# A nanobody against a MarR family repressor

The target was the 2-MHQ and catechol resistance regulon transcriptional repressor, a MarR family protein from Bacillota. Its binding site lay on helices bearing aromatic, small nonpolar and charged side chains.

Target sequence: MQEDNYILIKMHRINSTIDRKTAHIAAQYGLTLGQFGVLEALYHAGDLTVGEVKEKILSTDGTIPVVVRNLVKCDLIRQRKDENDGRRHILSLTDKGREVIAKAYPENAVMIEQEMQVWNEEEKQTLVRLFKKFAR

Starting nanobody (VHH): QVQLQESGGGLVQAGGSLRLSCAASGSISSFFMIGWYRQAPGKQRELVAHSDHRGFAYYADSVKGRFTISRDNAKNTVYLQMNSLKPEDTAVYYCNAIVKKEEGYYASYWGQGTQVTVSS

A model of the two together, with the target as the first chain:
């Protein structure tokens, strides 16, 4: 197997492993993986349009309208029309949603840090540098 | 690079109080999140309290009502006031900061930890 194929396969497997662990953490707070992703995006960035959330959650584009609808039903986010463009909807965290993600996010961040301990700091810096080359 | 230094740990009798300090090398007002974790021997590290970027404080259920997190942005220091201490509060307490980096990712920084021992 060429190194190129090995690298691609390992990236998929690492992502799948982390996604499963994130889903487990999210479930302890009554969230699906997709719901966690939307709440996390709003927690980091503040209010976002539905389109901006889709861009930040790259792997779930086909389910975002369903995830958003369910989060509104649960009173974890709220949705309003953009005053300047009625075709755009703006998403915000409710106080309830903020309380949930403020607890779930740090737990997930610790899990990711533990998973990445297979690399030392120099190796992580090298990986970041290499990934930046690809995104050009 | 953010450096965090804890202080204020020690030995205290049950029912007593301690105040932990975490001095940061950077401006804590720019941090996404800063707070306290603890780890007792043989247990996983657990969240105790944190202050998020909006200034809201969140607490583990086991410490709510007894512990208070606060900030002093001018001194770049975060405090954990621990009242009504119990033997089960015995642990190494770690300061943790989450800081937004270039290109939108977040980095986590940890202090070395300070020991808190609560004797019965």
């Amino acid at each position: 197997m060429q190194e190129d194929n090995y690298i691609l396969i390992k990236m998929h497997r690492i992502n799948s492993t982390i996604d499963r662990k994130t889903a487990h953490i999210a479930a302890q707070y009554g969230l699906t993986l997709g719901q966690f992703g939307v709440l996390e995006a709003l927690y980091h960035a503040g209010d976002l349009t539905v389109g901006e959330v889709k861009e930040k959650i790259l792997s779930t584009d086909g389910t975002i309208p369903v995830v958003v609808r369910n989060l509104v039903k649960c009173d974890l986010i709220r949705q309003r029309k953009d005053e300047n463009d009625g075709r755009r909807h703006i998403l915000s965290l409710t106080d309830k949603g903020r309380e949930v993600i403020a607890k779930a996010y740090p737990e997930n961040a610790v899990m990711i840090e533990q998973e990445m301990q297979v690399w030392n700091e120099e190796e992580k810096q090298t990986l970041v540098r290499l990934f930046k080359k690809f995104a050009r | 690079q953010v450096q965090l230094q804890e202080s204020g740990g020690g030995l205290v009798q049950a029912g007593g109080s301690l105040r932990l300090s975490c001095a940061a090398s950077g401006s804590i007002s720019s941090f996404f999140m800063i707070g306290w974790y603890r780890q007792a021997p043989g247990k996983q590290r657990e969240l105790v309290a944190h202050s998020d970027h909006r200034g809201f404080a969140y607490y583990a259920d086991s410490v709510k009502g007894r512990f208070t997190i606060s900030r002093d942005n001018a001194k770049n220091t975060v405090y954990l006031q621990m009242n009504s201490l119990k033997p089960e509060d015995t642990a190494v307490y770690y300061c943790n900061a989450i800081v937004k980096k270039e290109e939108g990712y977040y980095a986590s920084y940890w202090g070395q930890g300070t020991q808190v021992t609560v004797s019965s």

Residues were numbered sequentially along each chain, not by an antibody scheme. All structures and binding effects were computed, so experiments might show something different. Each candidate made one change to the parent sequence, the best design so far, and replaced it only if predicted to bind better.

## The helix from target Arg98 to Glu113

The first candidate had tryptophan in place of binder Tyr58, a CDR2 residue resting against target Glu99 and Ala102. The prediction was that this greatly weakened binding. No reliable bound arrangement emerged, so contacts could not explain the result, though the larger ring may have fitted poorly.

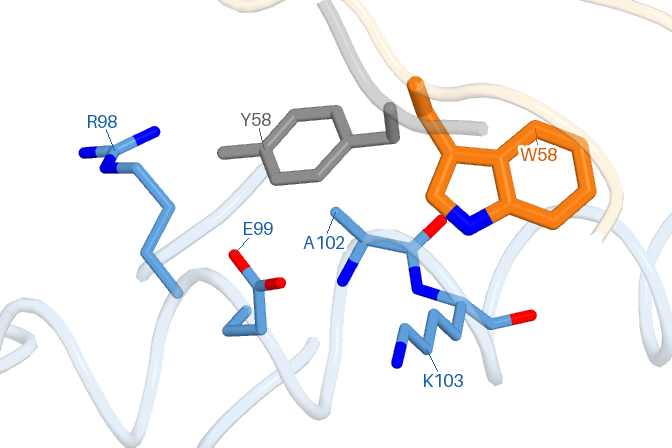
Tryptophan (orange) in place of binder Tyr58 (gray), with target Arg98, Glu99, Ala102 and Lys103 (blue). Throughout, dashed lines are the polar contacts of just the one model drawn; only those that persist from model to model count as bonds in the text.

The binder was next altered by arginine in place of Ile98, which lay in CDR3 against target Tyr105. Its predicted grip tightened, and the change was kept. Arginine retained that packing, hydrogen-bonded to Tyr105 and formed a salt bridge with target Glu113, probably benefiting from both its reach and its charge.

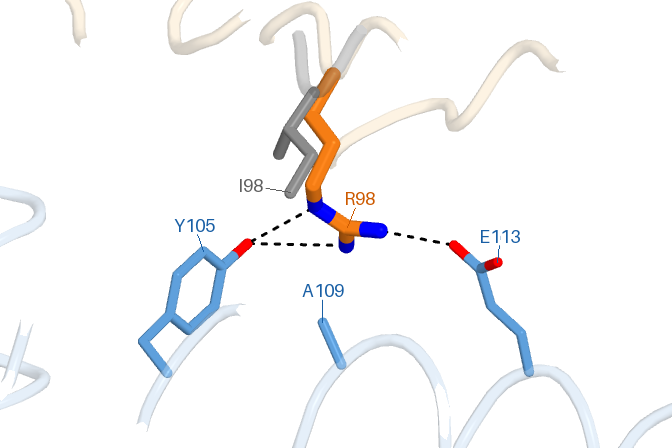
Arginine in place of binder Ile98, with target Tyr105, Ala109 and Glu113.

Leucine was tried in place of binder His50, which touched target Ala102 and hydrogen-bonded to its backbone. In modelled binding, this variant was impaired. Leucine only grazed target Ala102 and Pro106, and its inability to form the hydrogen bond was the likely cost.

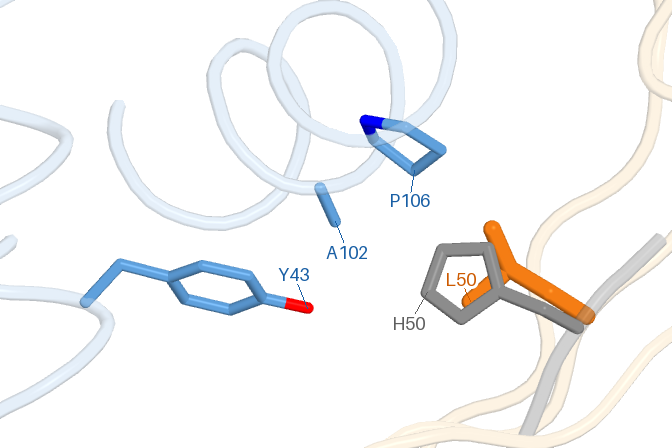
Leucine in place of binder His50, with target Tyr43, Ala102 and Pro106.

## CDR3 beside target His44, Tyr105 and Glu113

Binder Tyr106 leaned on target His44 and hydrogen-bonded to it. With alanine in its place, the binder was predicted to roughly match the parent sequence. Alanine scarcely reached target His44 and Tyr105, and binder Arg98 lost its hold on Tyr105. Binder Lys100 may have compensated by packing against His44 and bonding to its backbone.

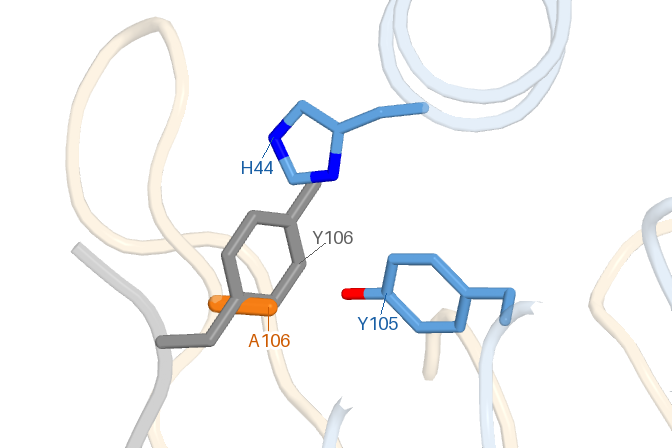
Alanine in place of binder Tyr106, with target His44 and Tyr105.

Histidine in place of the same Tyr106 offered target His44 a smaller ring. It seemed inconsequential for computed binding, and tyrosine stayed. Histidine packed against His44 and gained a hydrogen bond to target Tyr105 while binder Arg98 lost its own, plausibly an even exchange.

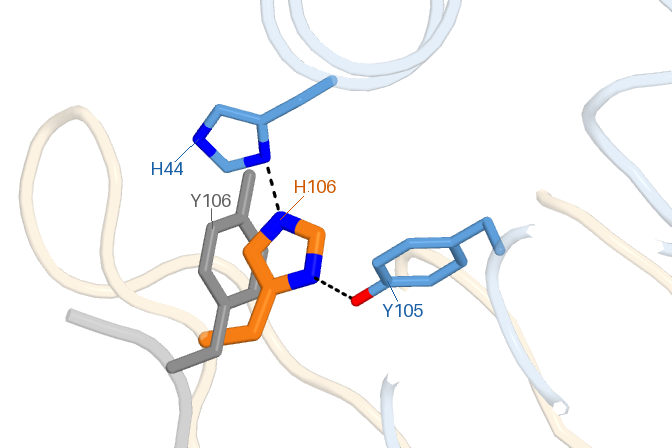
Histidine in place of binder Tyr106, with target His44 and Tyr105.

Another candidate had lysine in place of binder Arg98, which engaged target Tyr105 and Glu113. The expected effect was weaker binding. Lysine kept the salt bridge but lost both contacts with Tyr105, suggesting that arginine's broad, flat guanidinium group offered more than charge alone.

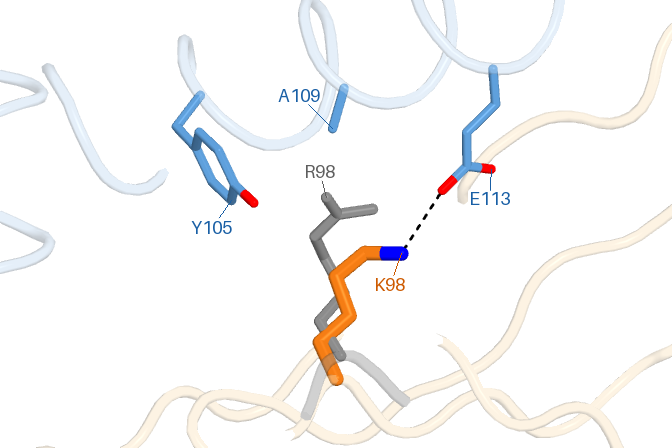
Lysine in place of binder Arg98, with target Tyr105, Ala109 and Glu113.

The binder then received aspartate in place of Ser108, a hydrogen-bond partner of target Glu113. Its modelled grip loosened sharply. The complex could not be placed with confidence, leaving repulsion between the two carboxylates as only a plausible explanation.

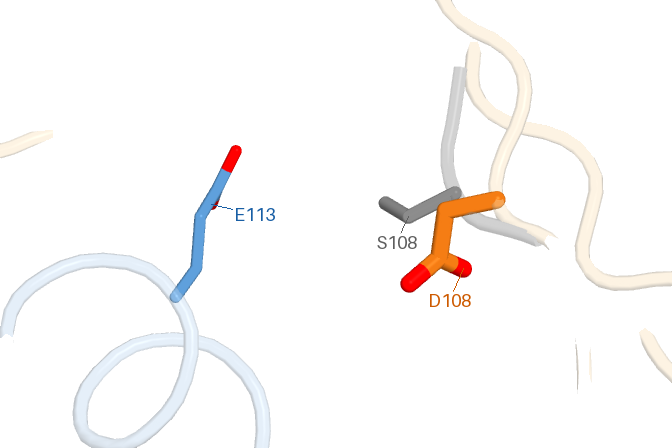
Aspartate in place of binder Ser108, with target Glu113.

## CDR2 beside target Tyr43 and Arg98

Asparagine went in place of binder Asp52, which hydrogen-bonded to target Tyr43. In predicted binding, the variant was impaired. Asparagine hardly met Tyr43, and binder Arg54, Tyr58 and Tyr106 each lost a contact, although binder Glu103 gained a salt bridge with target Lys56. The neutral amide was probably a poorer acceptor for the tyrosine hydroxyl.

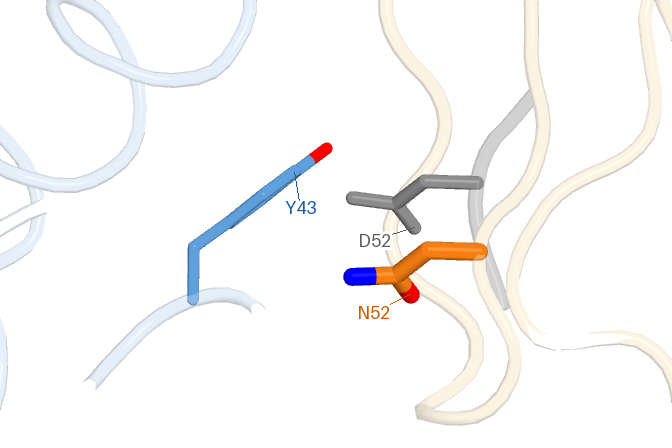
Asparagine in place of binder Asp52, with target Tyr43.

Isoleucine in place of binder Asp52 presented that same tyrosine with a nonpolar side chain. With it, the binder was computed to underperform the parent sequence. Isoleucine packed against Tyr43, binder Met33 lost contact with that ring, and binder His50 switched its hydrogen bond from target Ala102 to Tyr43. New packing apparently could not replace the original hydrogen bonds.

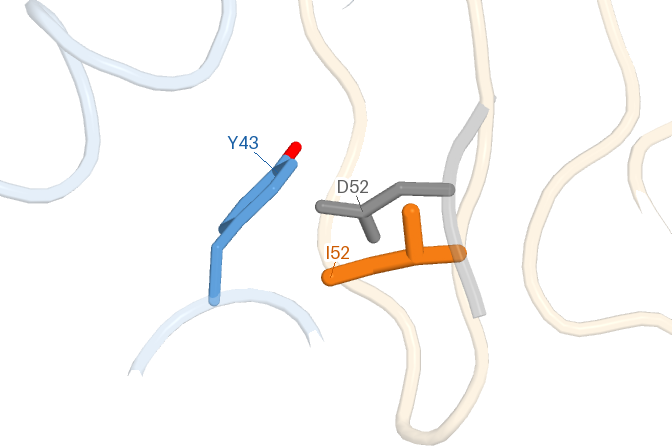
Isoleucine in place of binder Asp52, with target Tyr43.

Next came aspartate in place of binder Phe56, whose ring lay against target Arg98. It seemed favorable to predicted binding and entered the parent sequence. Aspartate made no lasting target contact, while binder Glu103 paired with target Lys56 and binder Leu47 left target Pro106. These contacts did not clearly explain the gain, but the negative charge may have eased repulsion between binder Arg54 and target Arg98.

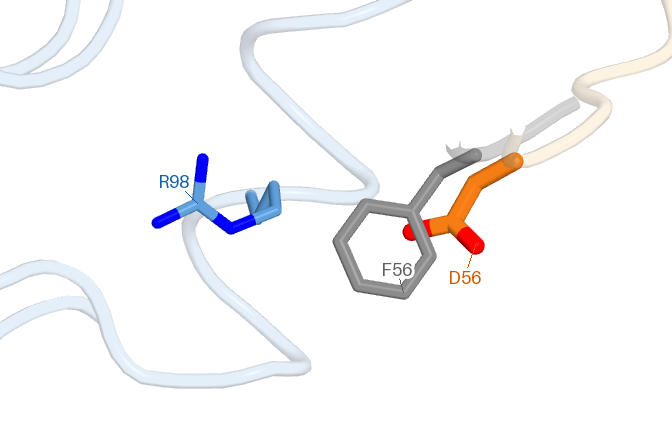
Aspartate in place of binder Phe56, with target Arg98.

## CDR1 and CDR3 around target His44

Tyrosine was put in place of binder Phe32, which touched target Tyr43, His44 and Tyr105. The prediction was stronger binding, and the change was carried forward. Tyrosine contacted only His44, but now hydrogen-bonded to it. That bond, perhaps helped by binder Leu47 meeting target Lys103, seemed to outweigh the loss of binder Arg98's contacts with Tyr105 and binder Tyr106's bond to His44.

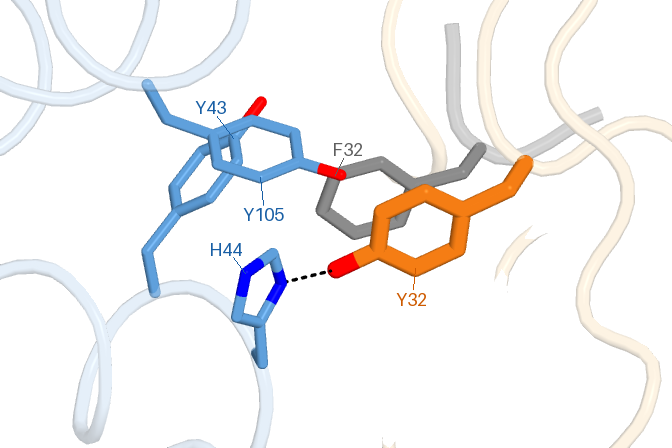
Tyrosine in place of binder Phe32, with target Tyr43, His44 and Tyr105.

The binder was altered by methionine in place of Tyr106, which still rested on target His44. Its computed grip stayed about as it was. Methionine only brushed target His44 and Tyr105, and binder Glu102 lost its salt bridge with target Lys132, suggesting that neither the ring nor that bridge was essential.

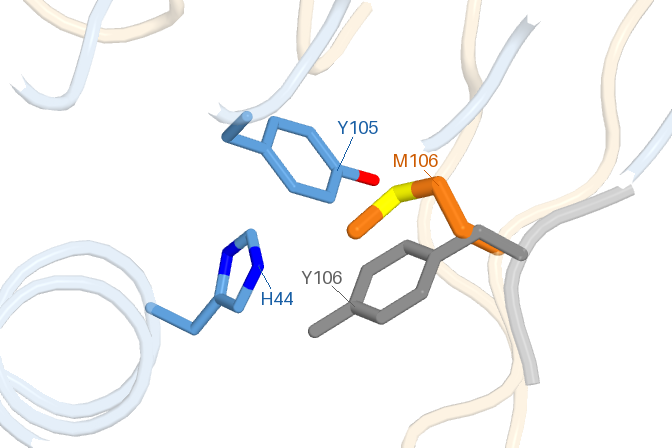
Methionine in place of binder Tyr106, with target His44 and Tyr105.

Asparagine was tried in place of binder Tyr32, the hydrogen-bond partner of target His44. In modelled binding, this variant was impaired. Asparagine, probably too short, found no stable partner, and binder Asp52 lost its bond to target Tyr43. Contacts gained elsewhere apparently did not make up the difference.

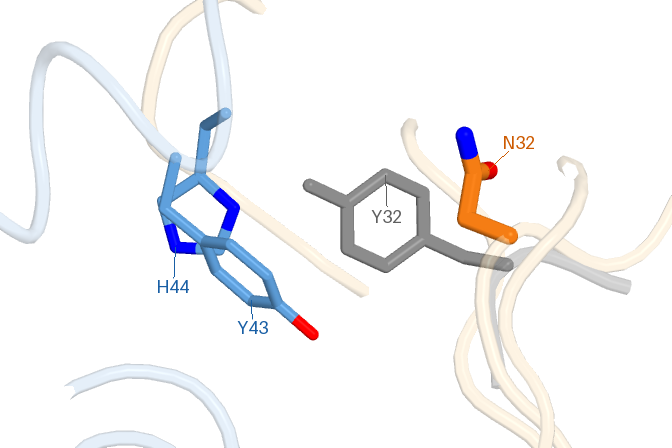
Asparagine in place of binder Tyr32, with target Tyr43 and His44.

## The neighbors of target Glu113

Binder Ser108 still hydrogen-bonded to target Glu113. With asparagine in its place, the binder was expected to underperform the parent sequence. Asparagine touched Glu113 without bonding, and binder Arg98 lost its salt bridge while settling against target Tyr105. The larger side chain probably disturbed both polar links to the glutamate.

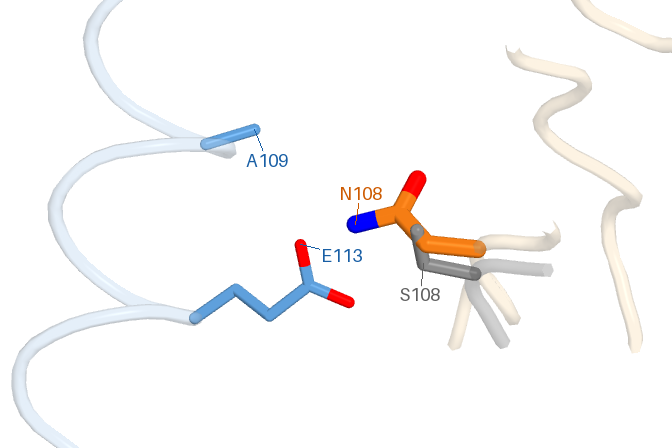
Asparagine in place of binder Ser108, with target Ala109 and Glu113.

Tyrosine went in place of binder Arg98, the salt-bridge partner of target Glu113. It seemed strongly unfavorable to predicted binding. Tyrosine lay against target Ala109 and hydrogen-bonded to Glu113, while binder Tyr106 came away from target His44. A neutral hydroxyl was probably a poor substitute for the charged pair.

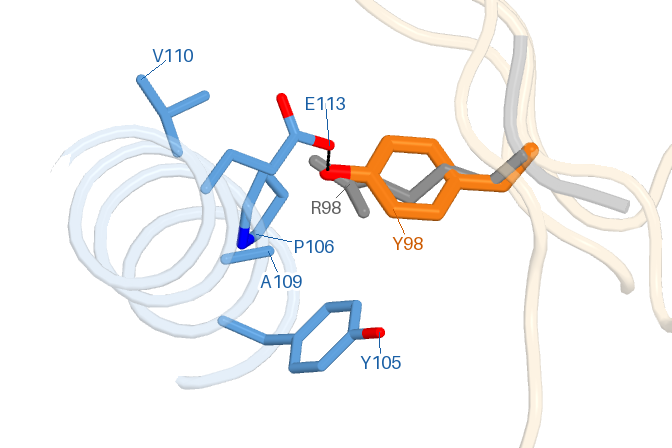
Tyrosine in place of binder Arg98, with target Tyr105, Pro106, Ala109, Val110 and Glu113.

Tyrosine in place of binder Ser108 offered target Glu113 a hydroxyl on a ring instead. The expected effect was much weaker binding. The ring packed against target Ala109 and Glu113 without a hydrogen bond. Despite some new contacts elsewhere, binder Arg98 lost its salt bridge and binder Tyr106 left target His44, consistent with crowding.

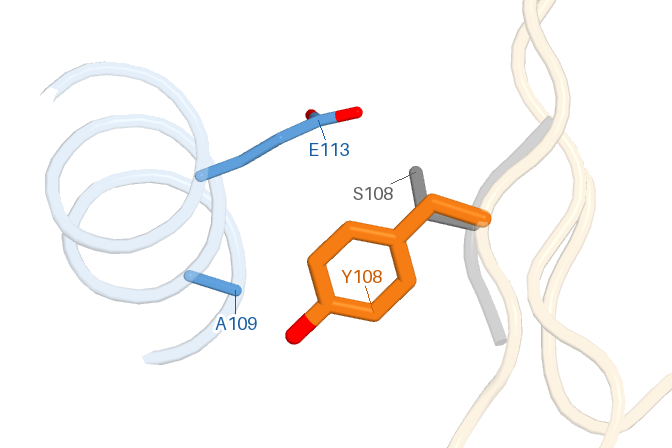
Tyrosine in place of binder Ser108, with target Ala109 and Glu113.

## Target Tyr43 and His44

The binder received threonine in place of Asp52, which was hydrogen-bonded to target Tyr43. Its predicted grip loosened. Threonine made only glancing contact, and binder His53 no longer packed against Tyr43. A short hydroxyl side chain apparently could not stand in for the carboxylate.

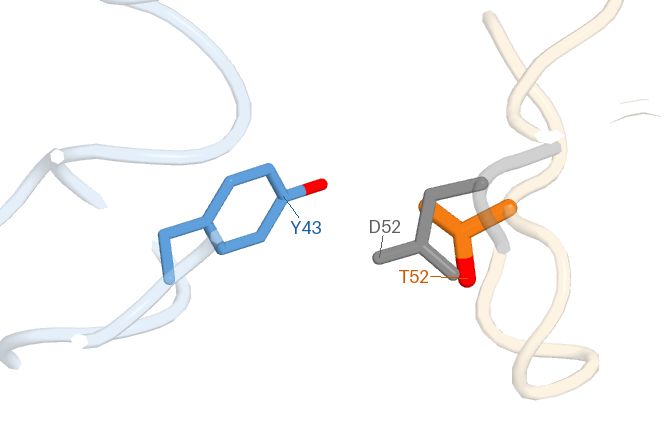
Threonine in place of binder Asp52, with target Tyr43.

Glutamine was put in place of binder Tyr106, which lay against target His44. In computed binding, the variant was essentially unchanged and was not kept. Glutamine hydrogen-bonded to target Tyr105, while binder Glu102 lost its bridge to target Lys132, again suggesting a tolerant position.

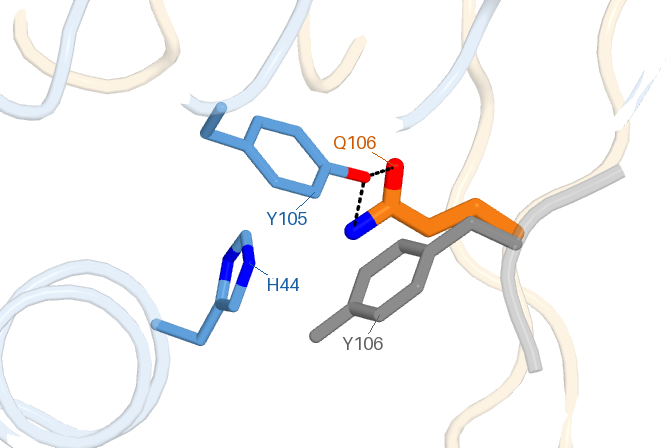
Glutamine in place of binder Tyr106, with target His44 and Tyr105.

## The whole interface

The best design carried tyrosine in place of Phe32, aspartate in place of Phe56 and arginine in place of Ile98. It was predicted to bind far better than the starting nanobody, with a confidently modelled interface.

Final sequence: QVQLQESGGGLVQAGGSLRLSCAASGSISSFYMIGWYRQAPGKQRELVAHSDHRGDAYYADSVKGRFTISRDNAKNTVYLQMNSLKPEDTAVYYCNARVKKEEGYYASYWGQGTQVTVSS

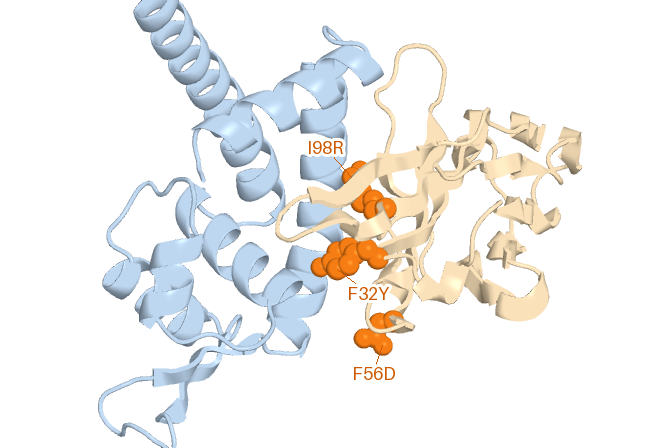
The final complex, with the target pale blue, the binder pale orange and the changed side chains as orange spheres.

The predictions favored well-placed polar partners. Target Glu113 was best served by arginine at binder position 98 and a small serine at 108. Target Tyr43 favored aspartate at binder position 52, target His44 favored tyrosine at 32, and the backbone of target Ala102 favored histidine over leucine at 50. Binder position 56 did better with aspartate than phenylalanine, while 106 tolerated every change tried. Other contacts, including those of binder Met33, Tyr37 and Trp110, were never tested.

The predictions argued most strongly against tryptophan at binder position 58, tyrosine at 98, and an acid or a bulky ring at 108. More generally, they disfavored trading the hydrogen bonds to target Tyr43 and Glu113 for packing alone.